# Mutational analysis of an antibody Fv designed against a thioredoxin-like ferredoxin

The target was the thioredoxin-like [2Fe-2S] ferredoxin from Thermosipho.

Target sequence: MNNLKKINVEICVGTACHLMGSNALVNMVETLSDEVKKHLNFKYSLCFGDCNKGHTPPIVRVNDTTYTSVTPEKLREIIFSCLEEIK

Starting Fv, numbered sequentially along each chain: VH: QVQLVQSGGGLVQPGGSLRVSCAASGFTLSEKIMDWVRQAPGKGFEWVGRSYGKFAAYTTEYAASVRGRFTISRHTSEDLLYLELNTVKTEDTAVYFCARPNSNRKRGYPSPSGLDIWGQGTMVTVSS VL: DIQMTQSPSSVSASVGDRVIITCRASQGINSELAWYQQKPGRAPRLLIYDASSLQSGVPSRFSGRGSGTEFTLTINSLQPEDFATYYCQQGDNLPLTFGGGTKVEIK

Modelled complex:
């Protein structure tokens, strides 16, 4: 069994995040190469609870870090930066 | 020791082409994010572009001012990073640095908020 | 692009002085901020990363503070080797962007 370290990517798809464009984040992740995707554990979440803390959607959690106001370009940068830590 | 040693550069006419090279030692270049940053004489810094490592398929990003004209590439078996400057303009005159974003965040993800290793710089002069 | 506004543009100071340099971001960058020292003809030297973390080998008289949009670099007791130009840099979003610099010069 190959024990690849994976990056946990959780995208909020609750109503506020959906209205603010979380679908574009999902589409961007789906366009990543298979080489990148094999290092991702991709999940949806309906609510992280962060909207009530004044955070601006869309909200994404990568590993244990929560990001707000996430654009497709920002999420891509986060994922590619985290890949440096796979090794 | 970890270091970046640069070569190339020099004088080039507007519209011309030139390559700057960056040799890495003390770490595995293919696995690391690498940036190019430039400094015009007597001025501050402008980020030029980024090359991600092999797990991100060596994906590159460029500043708008150079996109379509400059190319970042690597010679993976030789631990070399390249910046190819094409269709140069006088405003491209600068010292060009290769630099490595640090990955020493206390939490479990890298933060490229600091460039911890810099090459010595390579002067590129675009003069008509 | 995130604009970084650095102040002052220069400061005249004496050895032993406390020097404070301010950097403001046009939008929140969390703690994704670095400080550099540069002497003429040389590459920059990283001093502070993640707003407040001291880079290895940097004297403890340098400290960084801030989060969000406002950040400071403090040199608590200026030494002769500290006369240089200082730059902040945000790393939250590409393109990476730098402040305009602060020249610290002898009074």

All structures and outcomes here were computed rather than measured, and real binding may differ.

## 1. VH Y109→F

In the starting design, VH Y109 in CDR-H3 lay against target T65 and Y67. With phenylalanine there, the variant scored about level with the start and was not kept. The new ring only grazed those residues, suggesting that neither the hydroxyl nor close packing here contributed much.

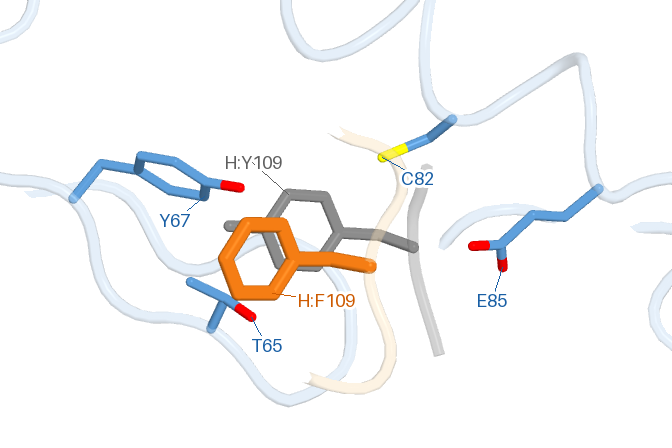
VH Y109→F near target T65, Y67, C82 and E85, with the old side chain gray, the new one orange and target residues blue. Throughout, dashed lines are the polar contacts of just the one model drawn; only those that persist from model to model count as bonds in the text.

## 2. VH F55→D

Aspartate replaced VH F55, a CDR-H2 residue resting on target H39 and L83. The mutation was predicted to weaken binding greatly and was discarded. No reliable pose emerged, but putting a short, charged side chain against a largely nonpolar patch probably sacrificed hydrophobic packing.

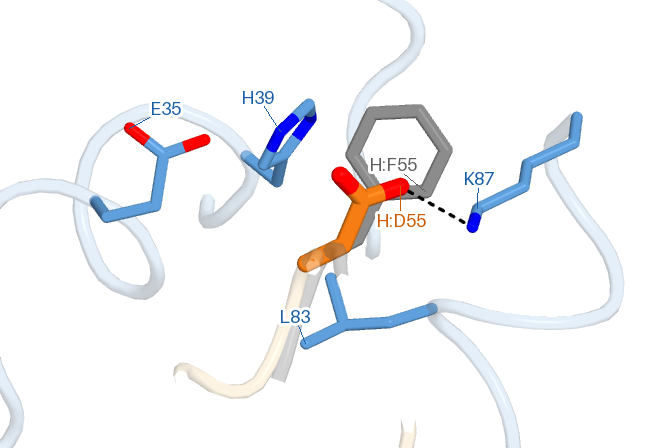
VH F55→D beside target E35, H39, L83 and K87.

## 3. VH E31→P, P110→H and P112→F

VH E31 in CDR-H1 formed a salt bridge with target K87, while in CDR-H3, VH P110 contacted target S81 and C82 and VH P112 grazed S81. Changed together to proline, histidine and phenylalanine, respectively, they gave a variant that scored above the start and became the best design so far.

VH H110 made a backbone hydrogen bond to target Y67 and lay against S81. VH P31 and F112 only brushed target E84 and S81, respectively. The salt bridge disappeared, as did a backbone hydrogen bond from VL L94 to target E77. The new bond or altered loop flexibility may have helped, but no single mutation could be credited.

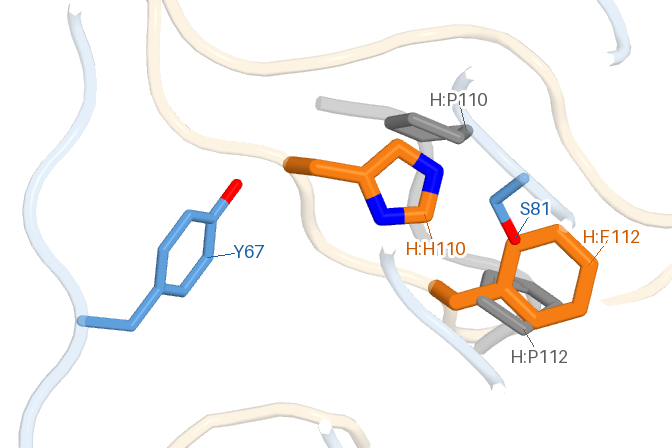
VH P110→H and P112→F near target Y67 and S81, with the old binder superposed on the new pose.

## 4. VH Y52→F

This mutation removed the hydroxyl from VH Y52 in CDR-H2, which leaned on target F80. The calculation disfavored it, and tyrosine stayed. Phenylalanine contacted target E77 as well as F80, and VH H110 reached target C82. These contacts did not explain the decline, although the hydroxyl may suit the charged surroundings.

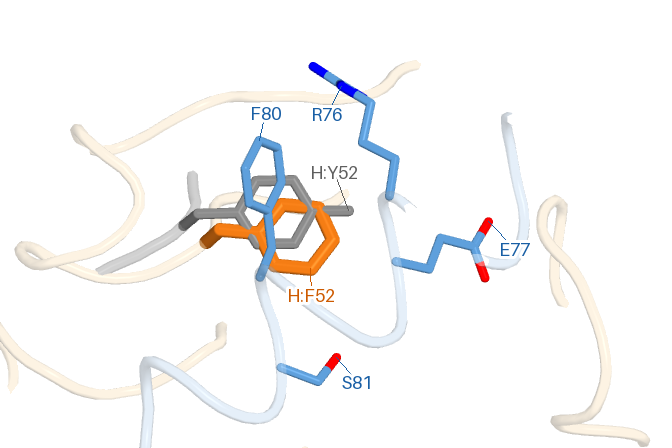
VH Y52→F with target R76, E77, F80 and S81.

## 5. VH K32→Y

VH K32 in CDR-H1, which lay against target E84, was changed to tyrosine. The variant scored below the best design so far and was dropped. Tyrosine kept that contact and hydrogen-bonded to target K87, but VH H110 lost its backbone bond to target Y67. Removing a positive charge near acidic E84 may have outweighed the new bond.

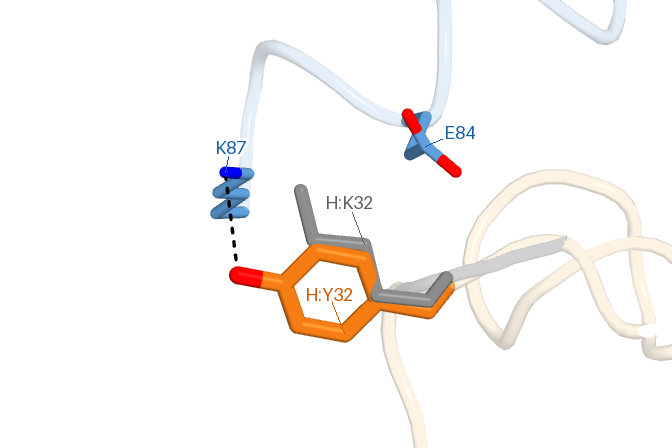
VH K32→Y beside target E84 and K87.

## 6. VH F55→V, A57→Y and S103→W

Before these mutations, VH F55 covered target H39, L83 and I86, VH A57 in CDR-H2 skimmed target S33, E35 and V36, and VH S103 in CDR-H3 grazed target E84. The combination was predicted to be damaging and was not retained.

VH V55 held only target L83, VH Y57 met target E35, and VH W103 lay against target E77 and S81, hydrogen-bonding to the former. VH Y52 and R105 gained packing, while VH Y109 and H110 lost some. Valine's reduced coverage of the nonpolar patch was a plausible cause, but it was not tested alone.

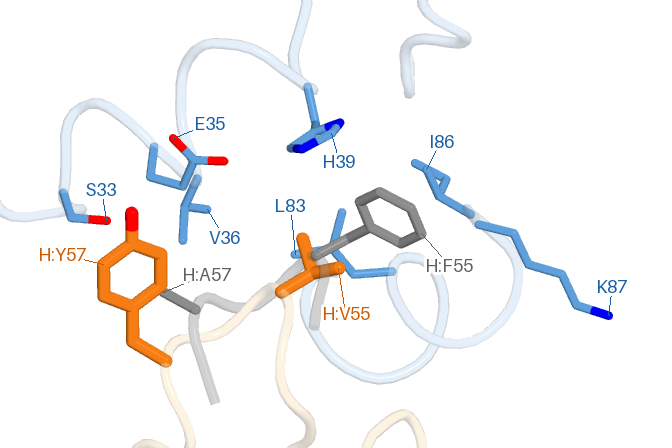
VH F55→V and A57→Y among target S33, E35, V36, H39, L83, I86 and K87.

## 7. VH S103→F

VH S103, with its marginal contact to target E84, was next replaced on its own by phenylalanine. This was predicted to strengthen binding, and the variant became the best design so far.

The ring settled against target E77 and S81, and VH R105 gained packing and hydrogen bonds with S81. VH K32 lost its packing with target E84, while target Y67 lost its packing with VH Y109 and its backbone bond with VH H110. Filling space along the target helix apparently outweighed these losses.

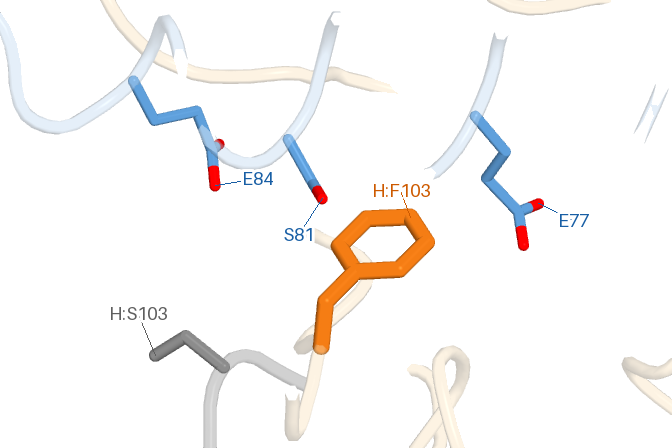
VH S103→F near target E77, S81 and E84, with the old binder superposed on the new pose.

## 8. VH S111→T

Threonine was substituted for VH S111, a CDR-H3 residue without persistent target contact. The mutation was predicted to be tolerated but offered no clear gain, so serine remained. Threonine likewise made no lasting contact, probably leaving its extra methyl group with little to affect.

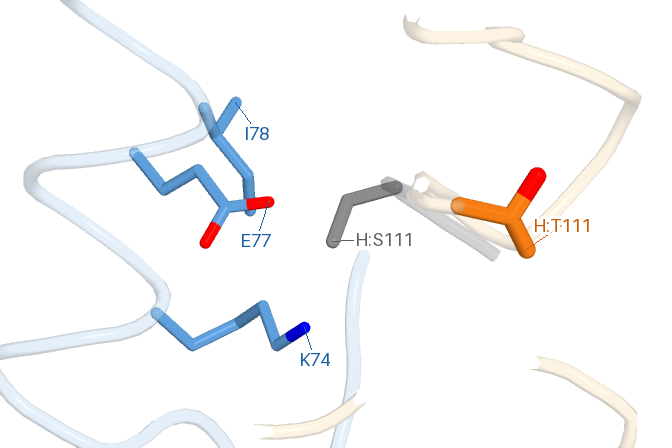
VH S111→T shown with target K74, E77 and I78.

## 9. VL D92→G

VL D92 in CDR-L3 engaged target K74 through a salt bridge and a backbone hydrogen bond. Glycine was favored by the calculation and was carried forward in the best design so far.

Only the backbone bond remained. Elsewhere, VH Y52 gained packing with target R76 and E77, and VH E61 with R76. VH F55 and A57 lost contact with target K87 and E35, respectively, and VH R105 lost its bond to the target S81 backbone. Glycine may have let the Fv settle differently on the helix, more than repaying the salt bridge.

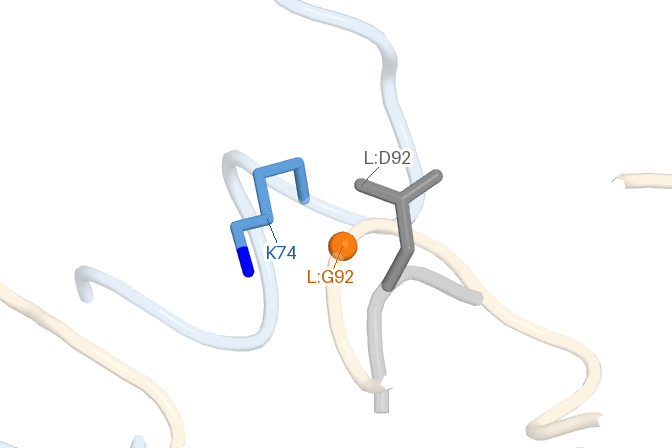
VL D92→G beside target K74.

## 10. VH A56→S

VH A56 in CDR-H2, which sat against target F80, was changed to serine. The variant scored far below the best design so far and was rejected. Serine still touched F80, and VH R105 gained packing with target S81, so the contacts did not account for the large drop. A hydroxyl may be costly to bury against this aromatic ring.

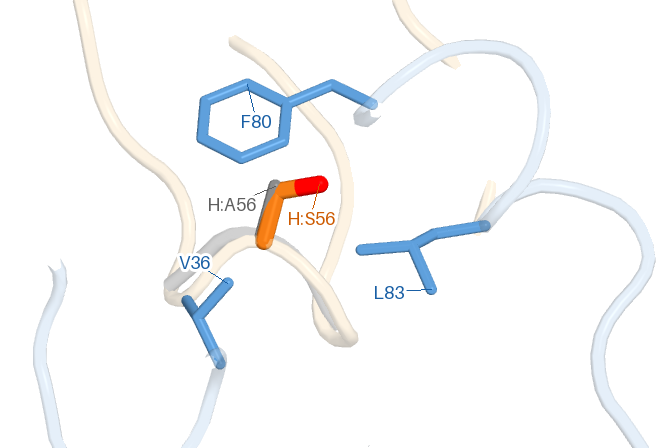
VH A56→S with target V36, F80 and L83.

## 11. VH R105→M

Methionine replaced VH R105 in CDR-H3, which hydrogen-bonded to target S81 and rested on C82. The calculation strongly disfavored the change, and arginine was kept. Methionine contacted target C82 and E85 but made no hydrogen bond. Nonpolar bulk probably could not replace a positively charged hydrogen-bond donor near this acidic helix end.

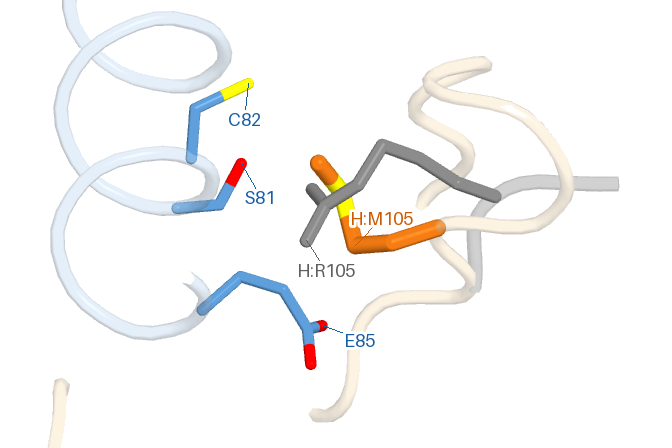
VH R105→M near target S81, C82 and E85.

## 12. VH R105→Y

The same arginine, contacting target S81 and C82, was then changed to tyrosine. Binding was predicted to weaken, and the variant was set aside. Tyrosine lay against target S81 and hydrogen-bonded to its backbone but no longer engaged C82. Together with the methionine result, this suggested that hydrogen bonding helped, but that arginine's charge or reach also mattered.

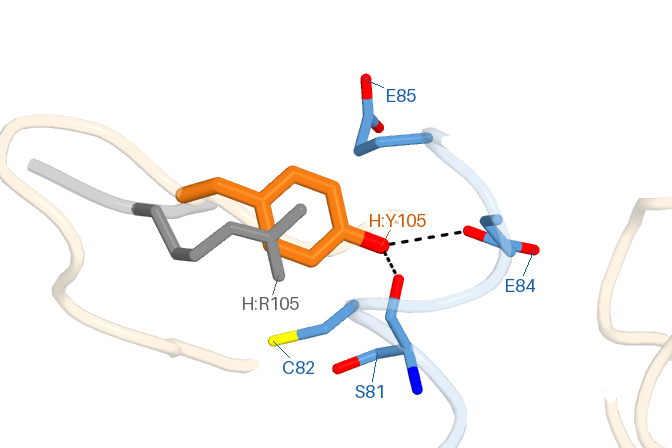
VH R105→Y near target S81, C82, E84 and E85.

## 13. VH Y52→L

VH Y52, now spanning target R76, E77 and F80, was mutated to leucine. This was predicted to be severely damaging and was not adopted. Leucine reached only F80. VH T59 and E61 lost packing with target F80 and R76, respectively, and VH G108 lost a backbone hydrogen bond to target T65, although VH R105 regained its bond to the target S81 backbone. Since phenylalanine also fell short, the site appeared to prefer both ring and hydroxyl.

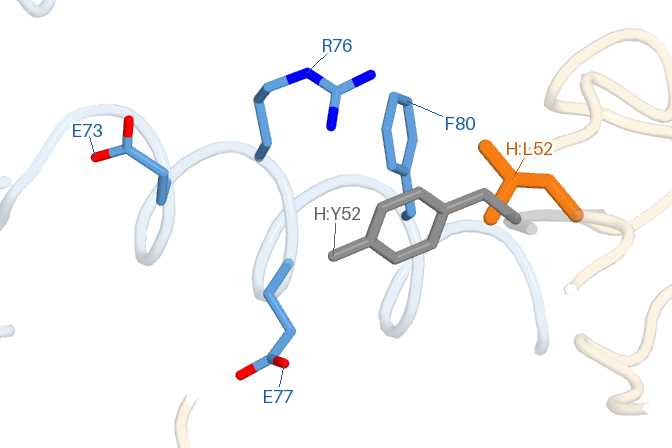
VH Y52→L with target E73, R76, E77 and F80.

## 14. VH R50→K

VH R50 in CDR-H2, salt-bridged to target E77, was exchanged for lysine. The variant scored far below the best design so far, so arginine stayed. Lysine made no persistent target contact. VH Y52, R105 and Y109 lost interactions with target R76, S81 and Y67, respectively, while VH A57 regained target E35. Charge alone seemed insufficient, and the bridge probably required arginine's longer reach and planar guanidinium group.

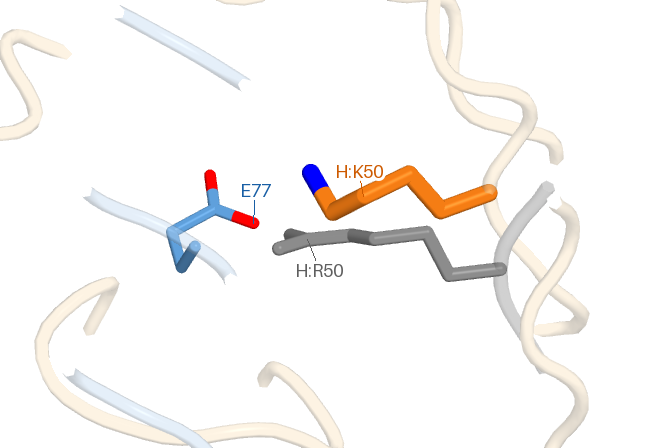
VH R50→K beside target E77.

## 15. VH Y109→M

VH Y109, lying against target T65 and Y67, was replaced with methionine. The calculation neither favored nor disfavored the variant, and tyrosine was retained. Methionine preserved both contacts. As with phenylalanine earlier, the result suggested that this position accepted different bulky side chains.

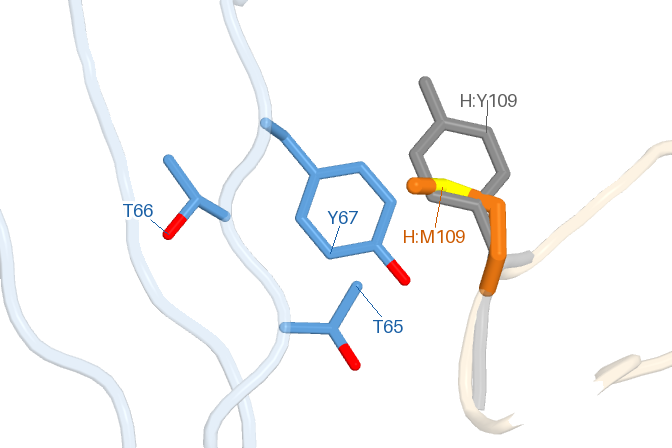
VH Y109→M near target T65, T66 and Y67.

## Final design and target preferences

The best design overall was variant 9, which carried VH E31→P, S103→F, P110→H and P112→F, plus VL D92→G. It scored far above the start, and its interface was predicted with confidence.

Final Fv: VH: QVQLVQSGGGLVQPGGSLRVSCAASGFTLSPKIMDWVRQAPGKGFEWVGRSYGKFAAYTTEYAASVRGRFTISRHTSEDLLYLELNTVKTEDTAVYFCARPNFNRKRGYHSFSGLDIWGQGTMVTVSS VL: DIQMTQSPSSVSASVGDRVIITCRASQGINSELAWYQQKPGRAPRLLIYDASSLQSGVPSRFSGRGSGTEFTLTINSLQPEDFATYYCQQGGNLPLTFGGGTKVEIK

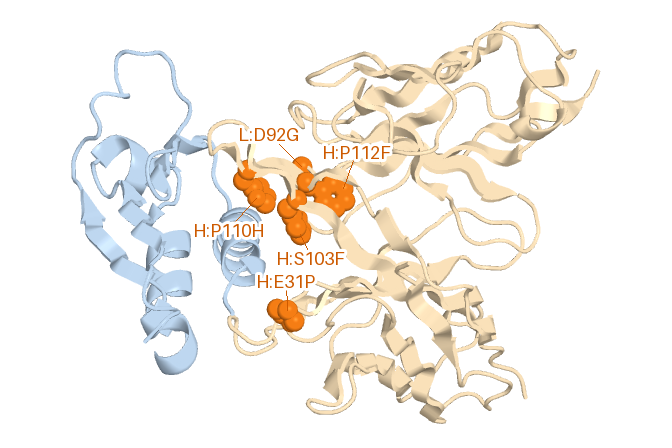
The final complex, with the target pale blue, the binder pale orange and side chains differing from the start as orange spheres.

The predictions favored a binder that covered the target helix from E73 to E85. Around target F80, L83 and I86, they preferred tyrosine at VH 52, a large hydrophobic ring at VH 55 and small, nonpolar alanine at VH 56. Around target E77 and S81, they preferred phenylalanine at VH 103 and arginines at VH 50 and 105, which supplied a salt bridge and a hydrogen bond. VH H110 also bonded to both target residues, although its contribution was never isolated.

Backbone hydrogen bonds surrounded this core, joining VH I33 to target E84, VH G108 to target T65 and Y67, and VL G91 and G92 to target K74. Glycine was preferred to salt-bridging aspartate at VL 92, while VH 109 and 111 tolerated the substitutions tried.

The predictions argued against adding charge or polarity at VH 55 and 56, trimming VH Y52, exchanging VH K32 for tyrosine, or replacing either arginine. In the core, even conservative mutations were predicted to weaken binding.